The target is a FeoA family protein from Oleidesulfovibrio alaskensis.

Target sequence: MCLTHLQELQKAVVTAVSGNQELLKRLASMGLCSGTTVRMLKARKKGPLLVECKGTYLALSYDIASRIRLEPAQAVL

Starting nanobody (VHH), numbered sequentially along the chain: QVQLQESGGGLVQAGGSLRLSCAKSGRTSGIIVMGWFRQAPGKEREFVAAIVLDFGLTNYADSVKGRFTILRDKGMNTAYLQMNSLEPEDTAVYYCAAGEIGFARAEDYDFWGQGTQVTVSS

This is the structural model for those sequences.
């Protein structure tokens, strides 16, 4: 699933991030990289998102969020 | 391709007020957050305030909570920093920042203004 489809207050694990190397490094420095748990806090339909990642809040544009692939936090038992 | 223009800086007595403005222009459709940072002589640039434009959600540094307010206009092209109860320690160059990502960290922001000087005299 894509981060833009995560429901408010739900958690998921980042599985992949797409983009050029500069964007990937920047997102990883914020904790948005494979293996990291994110929680949706607020979202507007086709608008910006606010998430919690590694204990901090991060605002994302819809375009950036659409580059982040997720799976449910318990996809691996 | 995004330009940020700060205005409203100047000299003010301690206890006084100033309002800073930052207008964004150019290809701004991806900009979701605007913020203010400041840098005093000999110190590192520090976070002051940020607003997620669409939500109106704000975040403030502890040192300015209750004294500063970040605002935006209806068109979401301008962010304001209302600074009240100013202290000499607030003296710094104030920078506007904007981005598709961010909130409290300078490295999160894509675009920066040139800065505006705020000087608070005792």
């Amino acid at each position: 699933m894509c981060l833009t489809h995560l429901q408010e207050l739900q958690k998921a694990v980042v599985t992949a991030v797409s983009g050029n190397q500069e964007l990937l490094k920047r997102l990883a420095s914020m904790g948005l990289c494979s293996g990291t748990t994110v929680r949706m806090l607020k979202a507007r339909k086709k608008g910006p998102l606010l998430v919690e990642c590694k204990g901090t809040y991060l605002a994302l544009s819809y375009d950036i969020a659409s580059r982040i692939r997720l799976e449910p936090a318990q996809a691996v038992l | 391709q995004v330009q940020l223009q700060e205005s409203g800086g100047g000299l003010v007595q301690a206890g006084g007020s100033l309002r800073l403005s930052c207008a964004k222009s150019g290809r701004t459709s991806g900009i979701i957050v605007m913020g203010w940072f400041r840098q005093a002589p000999g110190k590192e640039r520090e976070f002051v305030a940020a607003i997620v434009l669409d939500f109106g959600l704000t975040n403030y540094a502890d040192s300015v909570k209750g004294r500063f307010t970040i605002l935006r206009d209806k068109g979401m092209n301008t962010a304001y920093l209302q600074m009240n109860s100013l202290e000499p320690e607030d003296t710094a160059v104030y920078y506007c920042a904007a981005g598709e990502i961010g909130f409290a960290r300078a490295e999160d922001y894509d675009f920066w203004g040139q800065g505006t000087q705020v000087t608070v005299s005792s």

All structures and binding changes described here are computational predictions, not experimental observations.

## Variant 1: V52R

V52, in the binder's CDR2, only grazed A59 of the target. V52R made predicted binding weaker, and the starting design remained the current lead.

The variant could not be placed reliably on the target, so there were no new contacts to interpret. Arginine is much longer than valine and carries a charge, and it may have found neither room nor a partner beside the small, nonpolar A59.

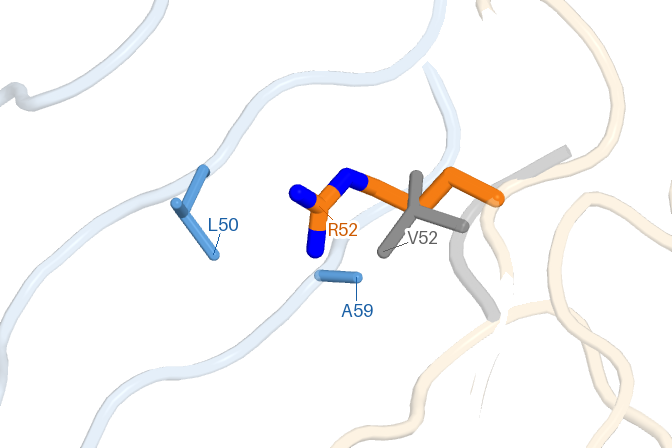
V52R near target residues L50 and A59, with the old side chain in gray, the new one in orange and the target's residues in blue. In every panel, a dashed line is a polar contact in that particular model; the text counts only contacts that most of the models share.

## Variant 2: L57W + D110K

The binder's L57, in CDR2, rested against target L50, while D110 in CDR3 formed a salt bridge with target R26. After L57W + D110K, the binder was predicted to bind more tightly, and this variant became the current lead.

W57 spread across target K42, A43, P48, L49 and L50, whereas K110 lost the salt bridge and hardly reached R26. The rest of CDR2 adjusted too. V52 met target P48, F55 traded K42 and A43 for G47, and D54 lost its backbone hydrogen bond to R44. A broad indole ring covering more of this patch is a plausible source of the gain, but the mutations came together, so neither can be credited alone.

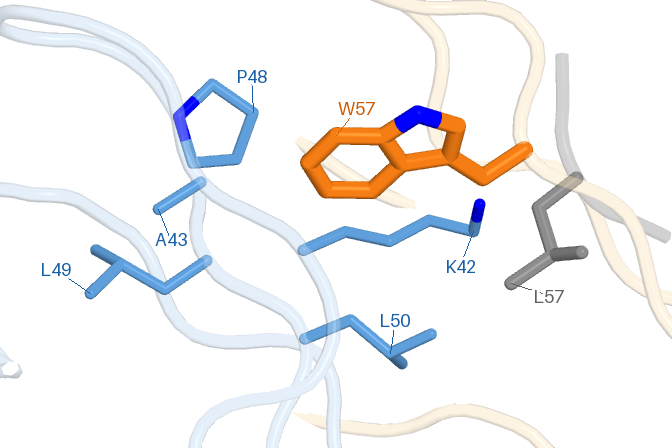
L57W with target residues K42, A43, P48, L49 and L50.

## Variant 3: E107R

E107, in the binder's CDR3, had no consistent contact with the target. With E107R, the modelled hold on the target became tighter, and the mutation was carried forward.

R107 formed a hydrogen bond to the backbone of S29, in a target helix. Arginine is long and can donate hydrogen bonds to a backbone carbonyl, which a charged glutamate cannot do. That probably helped, although reversing the charge may have mattered in its own right.

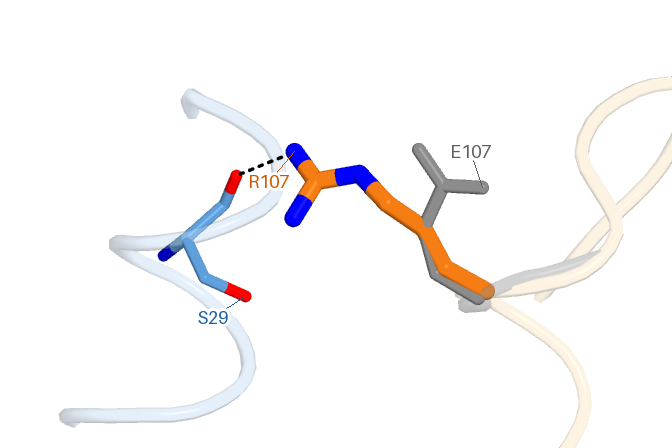
E107R with target residue S29.

## Variant 4: F103W

The binder's F103, in CDR3, lay against L50 and Y57 on the target's strands. Following F103W, predicted affinity increased greatly relative to the current lead, and the variant took its place.

W103 kept L50 and Y57 and also reached target L58, while the binder's W57 picked up target R44. Tryptophan offers a wider flat face than phenylalanine, and it likely covered this hydrophobic stretch more completely. As the only mutation in the variant, it could be credited with the gain.

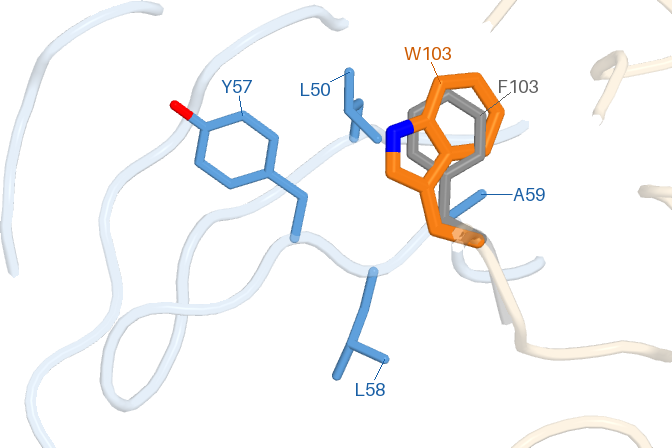
F103W with target residues L50, Y57, L58 and A59.

## Variant 5: I32W

I32, in the binder's CDR1, nestled against target P48, A59, L60 and S61. For I32W, the predicted binding outlook was strongly negative, and the current lead kept its isoleucine.

W32 made no lasting contact with the target. Its neighbor I31 met target G47, P48 and S61 instead, while the binder's D54 lost P48 and W103 lost L58. The likely explanation is that the space suited isoleucine and could not take an indole, so CDR1 shifted and disturbed the other loops.

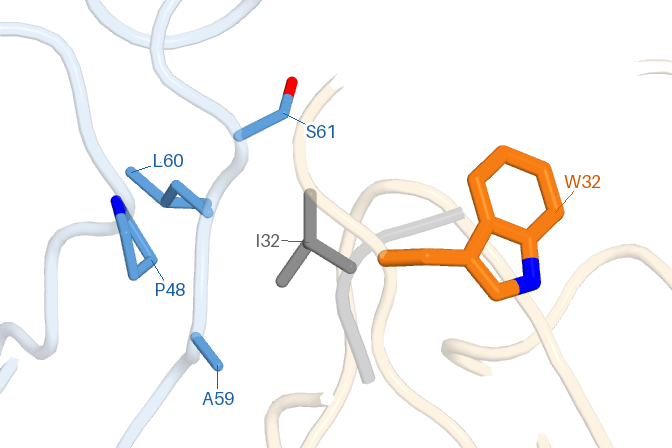
I32W with target residues P48, A59, L60 and S61.

## Variant 6: G102P

G102, in the binder's CDR3, formed a backbone-to-backbone hydrogen bond with A59 on a target strand. Placed in the current lead, G102P shifted predicted binding very unfavorably and was dropped.

No dependable binding arrangement emerged. Glycine lets a backbone approach a strand closely and adopt angles that other residues find difficult, so replacing it may have cost either clearance or the necessary loop shape. Proline also lacks the amide hydrogen that backbone pairing often uses.

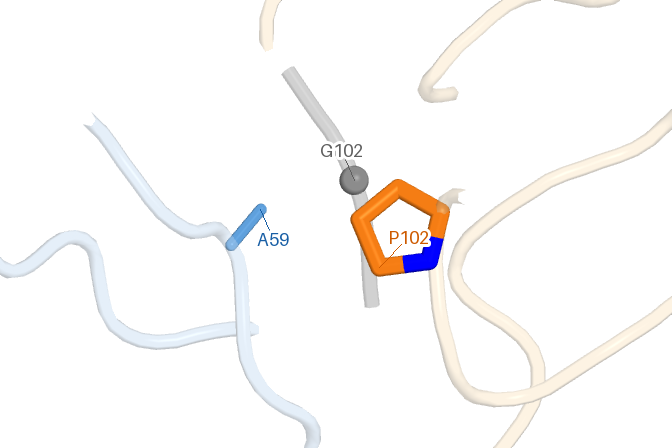
G102P with target residue A59.

## Variant 7: I101V + G102L

The binder's I101 sat among the hydrophobic target residues M30, L60 and I64, next to the backbone bond between G102 and target A59. I101V + G102L made predicted binding much weaker, and neither mutation was kept.

The complex was too uncertain to yield contacts. Valine could have underfilled the hydrophobic site, and leucine could have crowded the strand. The effects cannot be separated here, though the loss of glycine was shared with G102P.

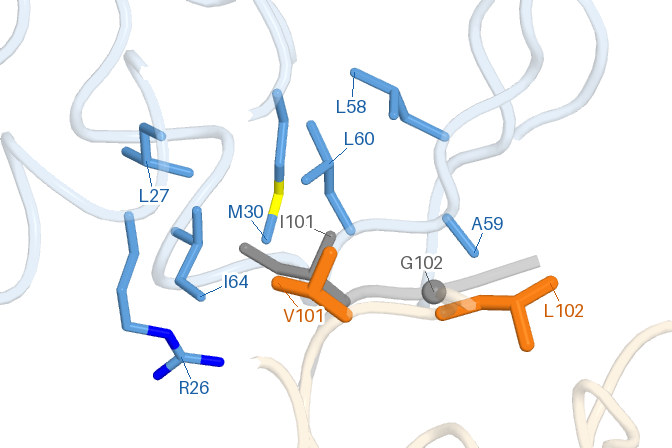
I101V + G102L with target residues R26, L27, M30, L58, A59, L60 and I64.

## Variant 8: R105I

R105, in the binder's CDR3, leaned on target T56 and hydrogen bonded to it. After R105I, the binder was expected to bind about as before, so the current lead retained R105.

I105 still touched T56 but could not form the hydrogen bond. That suggests the bond added little, perhaps because water competed for it, or that nonpolar contact from isoleucine made up the difference.

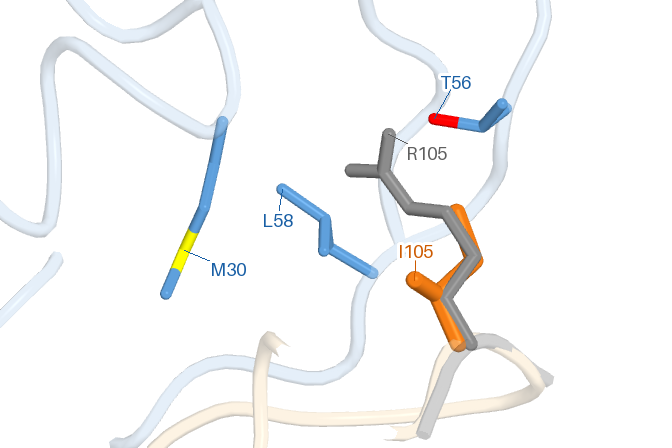
R105I with target residues M30, T56 and L58.

## Variant 9: W57I

In the current lead, the binder's W57 covered target K42, R44, P48, L49 and L50. With W57I, the modelled hold on the target became looser, and the tryptophan stayed.

I57 reached only K42 and L50. The binder's F55 moved back to target K42 and A43 and left G47, D54 gained a salt bridge with target R44, and W103 lost target L58. The salt bridge apparently did not compensate for the lost coverage. This supports a large ring at position 57, though it does not reveal what D110K contributed earlier.

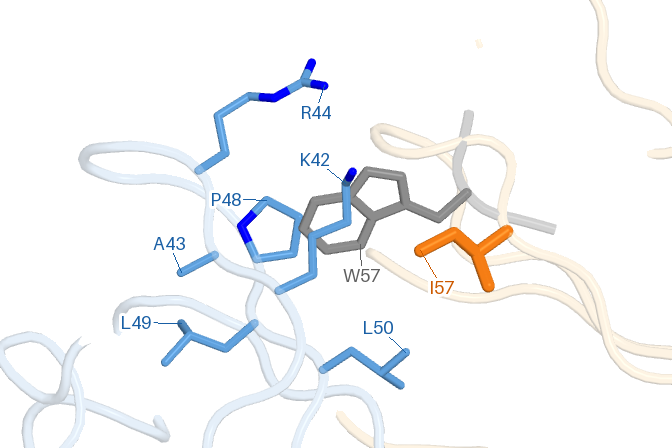
W57I with target residues K42, A43, R44, P48, L49 and L50.

## Variant 10: G102D

The binder's G102 paired with target A59 through the backbone alone. Following G102D, predicted affinity decreased sharply from that of the current lead, which stayed unchanged.

The model gave no trustworthy placement for this variant. Aspartate, unlike proline, retains its amide hydrogen, so a missing hydrogen bond donor could not explain both results. A charge beside a nonpolar strand may have hurt, but the simpler shared explanation is that this position needs the small size or backbone freedom of glycine.

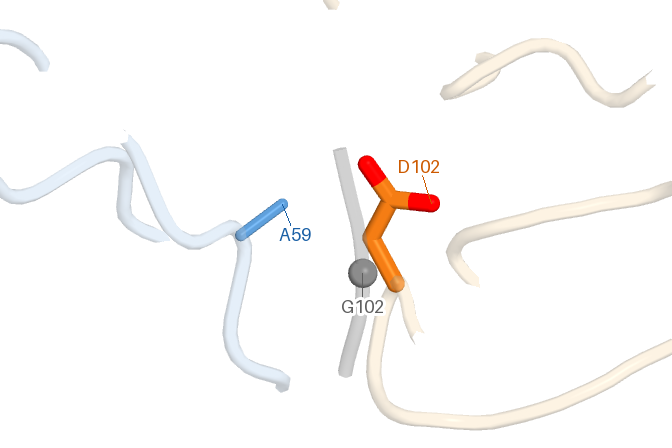
G102D with target residue A59.

## Variant 11: I101T + G102Y

I101 of the binder touched target M30, L60 and I64, and G102 held the backbone link to target A59. The predicted binding outlook for I101T + G102Y was strongly negative, and the pair was discarded.

The binder's position on the target was left unresolved. Threonine would bring a hydroxyl into hydrophobic surroundings, and tyrosine would add a large ring where there had been no side chain. Since replacing G102 alone had already been very costly in the predictions, this variant said little about threonine itself.

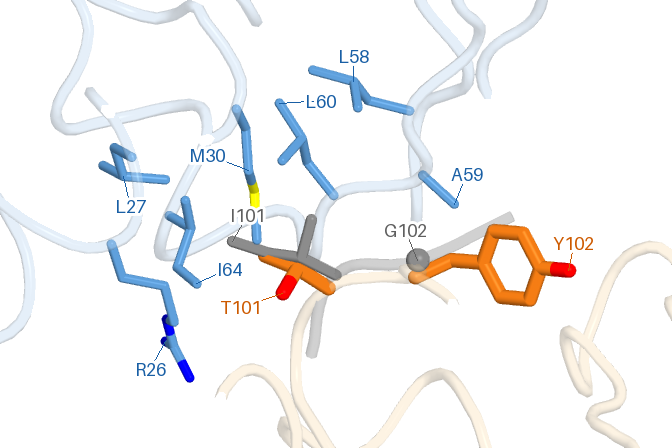
I101T + G102Y with target residues R26, L27, M30, L58, A59, L60 and I64.

## Variant 12: W57F + G102N

The binder's W57 lay across target K42, R44, P48, L49 and L50, while G102 was hydrogen bonded to the A59 backbone. Introduced into the current lead, W57F + G102N moved predicted binding far in the unfavorable direction, and neither was carried forward.

No convincing complex was obtained. The result resembled that of every other G102 replacement, which makes asparagine the likelier cause. Whether phenylalanine could stand in for W57 remained open.

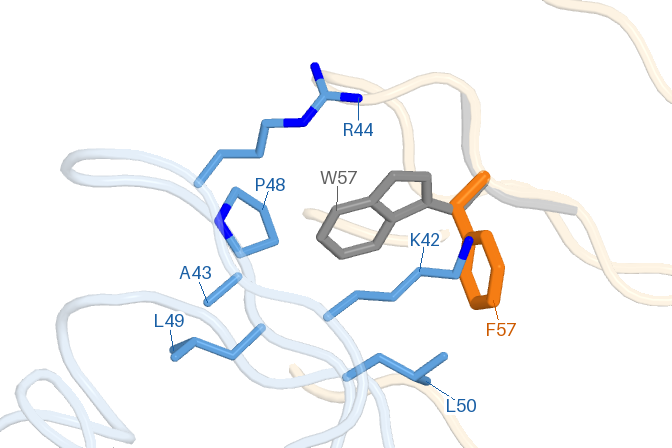
W57F, with the variant laid onto the earlier design's pose, beside target residues K42, A43, R44, P48, L49 and L50.

## Variant 13: W103L

The binder's W103 spanned target L50, Y57 and L58. W103L made predicted binding much weaker, so W103 remained in the current lead.

L103 kept only Y57. The changes extended to CDR2, where W57 lost target R44 and P48, and F55 exchanged G47 for K42. Taken with F103W, this suggests that hydrophobic character alone was insufficient. The site seemed to reward a broad aromatic face, which may also have helped seat CDR2.

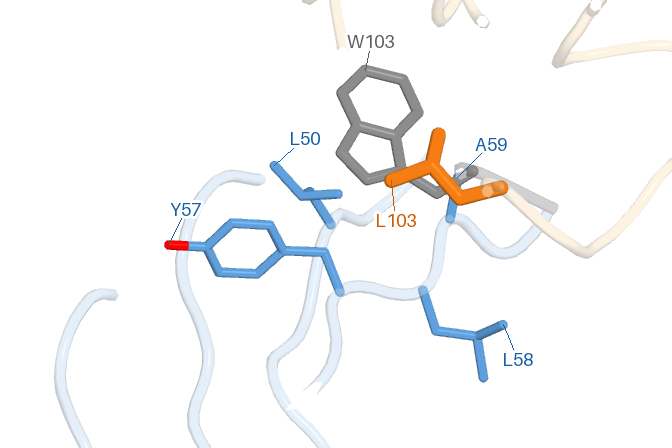
W103L with target residues L50, Y57, L58 and A59.

## Variant 14: F55V

F55, in the binder's CDR2, rested on the target loop at R44, G47 and P48. After F55V, the binder was predicted to bind much as it had, and the current lead was retained.

V55 kept R44 and P48 but not G47. The binder's I32 also lost target P48, and W57 lost R44. These losses carried no evident predicted cost, which suggests that the contacts were secondary and that position 55 did not require a ring.

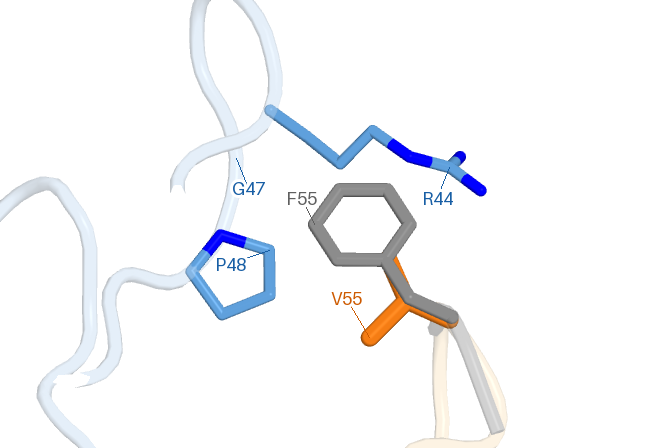
F55V with target residues R44, G47 and P48.

## Variant 15: F55Y

The same binder residue, F55, had its ring against target R44, G47 and P48. With F55Y, the modelled hold was neither clearly tighter nor looser, and the mutation was not adopted.

Y55 touched the same target residues, and its hydroxyl gained no hydrogen bond across the interface. With valine and tyrosine both tolerated, this was probably a fairly open position.

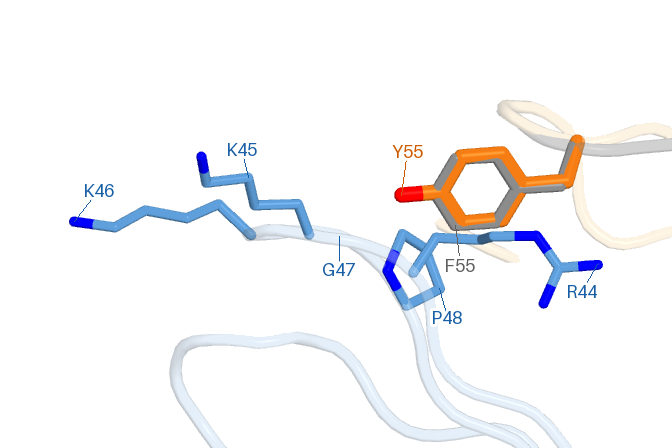
F55Y with target residues R44, K45, K46, G47 and P48.

## Variant 16: I101L

The binder's I101 fitted between target M30, L60 and I64. Following I101L, predicted affinity decreased relative to the current lead, and isoleucine was kept.

L101 preserved those contacts and added target R26 and L58, so the contacts alone do not explain the loss. Isoleucine branches closer to the backbone than leucine does, and it may have fitted the site or supported the loop's shape better.

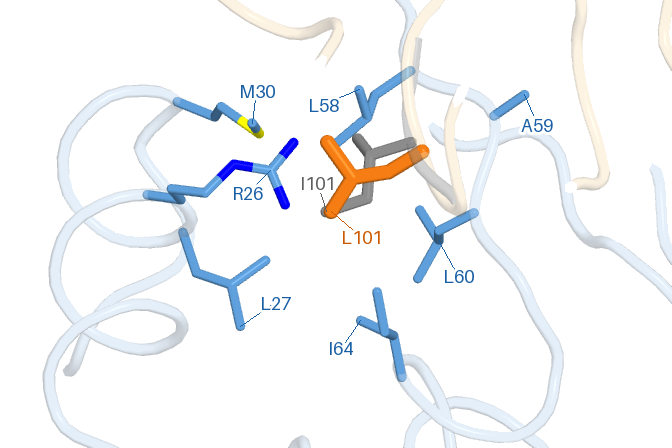
I101L with target residues R26, L27, M30, L58, A59, L60 and I64.

## The final design

The best design overall was variant 4, carrying L57W + F103W + E107R + D110K. It was predicted to bind far better than the starting nanobody, with a confidently modelled interface.

Final sequence: QVQLQESGGGLVQAGGSLRLSCAKSGRTSGIIVMGWFRQAPGKEREFVAAIVLDFGWTNYADSVKGRFTILRDKGMNTAYLQMNSLEPEDTAVYYCAAGEIGWARARDYKFWGQGTQVTVSS

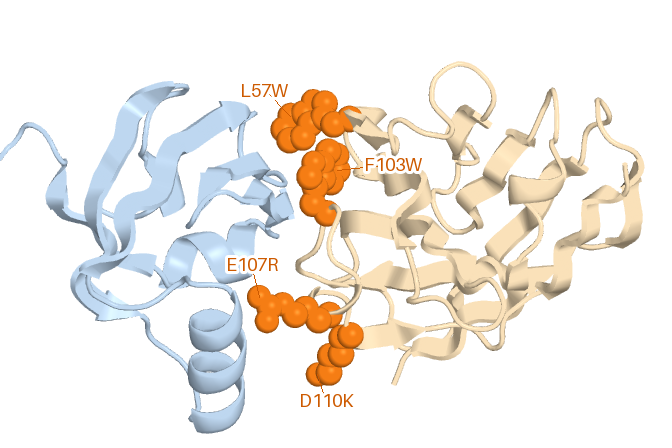
The whole final complex, with the target in pale blue, the binder in pale orange and the side chains that differ from the start as orange spheres.

## What this target wants

The predictions favor a CDR3 that pairs backbone to backbone with the target, through binder G102 to target A59 and binder E100 to target S61. Every variant that replaced the glycine fared much worse. On one side of it, they favor isoleucine at 101 against target M30, L60 and I64. On the other, they favor tryptophan at 103 over target L50, Y57 and L58, which gave the largest predicted gain.

Outside CDR3, they favor tryptophan at binder position 57, spanning target K42, R44 and P48 to L50, and the compact I32 against target P48 and A59 to S61. Arginine was preferred to glutamate at binder position 107, although its bond to target S29 was not a steady feature of the final model. Binder positions 55 and 105 tolerated the substitutions tried, and the starting salt bridge from D110 to target R26 could be given up, at least alongside L57W.

The predictions argue against replacing the binder's G102, shrinking either interface tryptophan to an aliphatic residue, swapping I101 for leucine, or putting tryptophan at 32 or arginine at 52.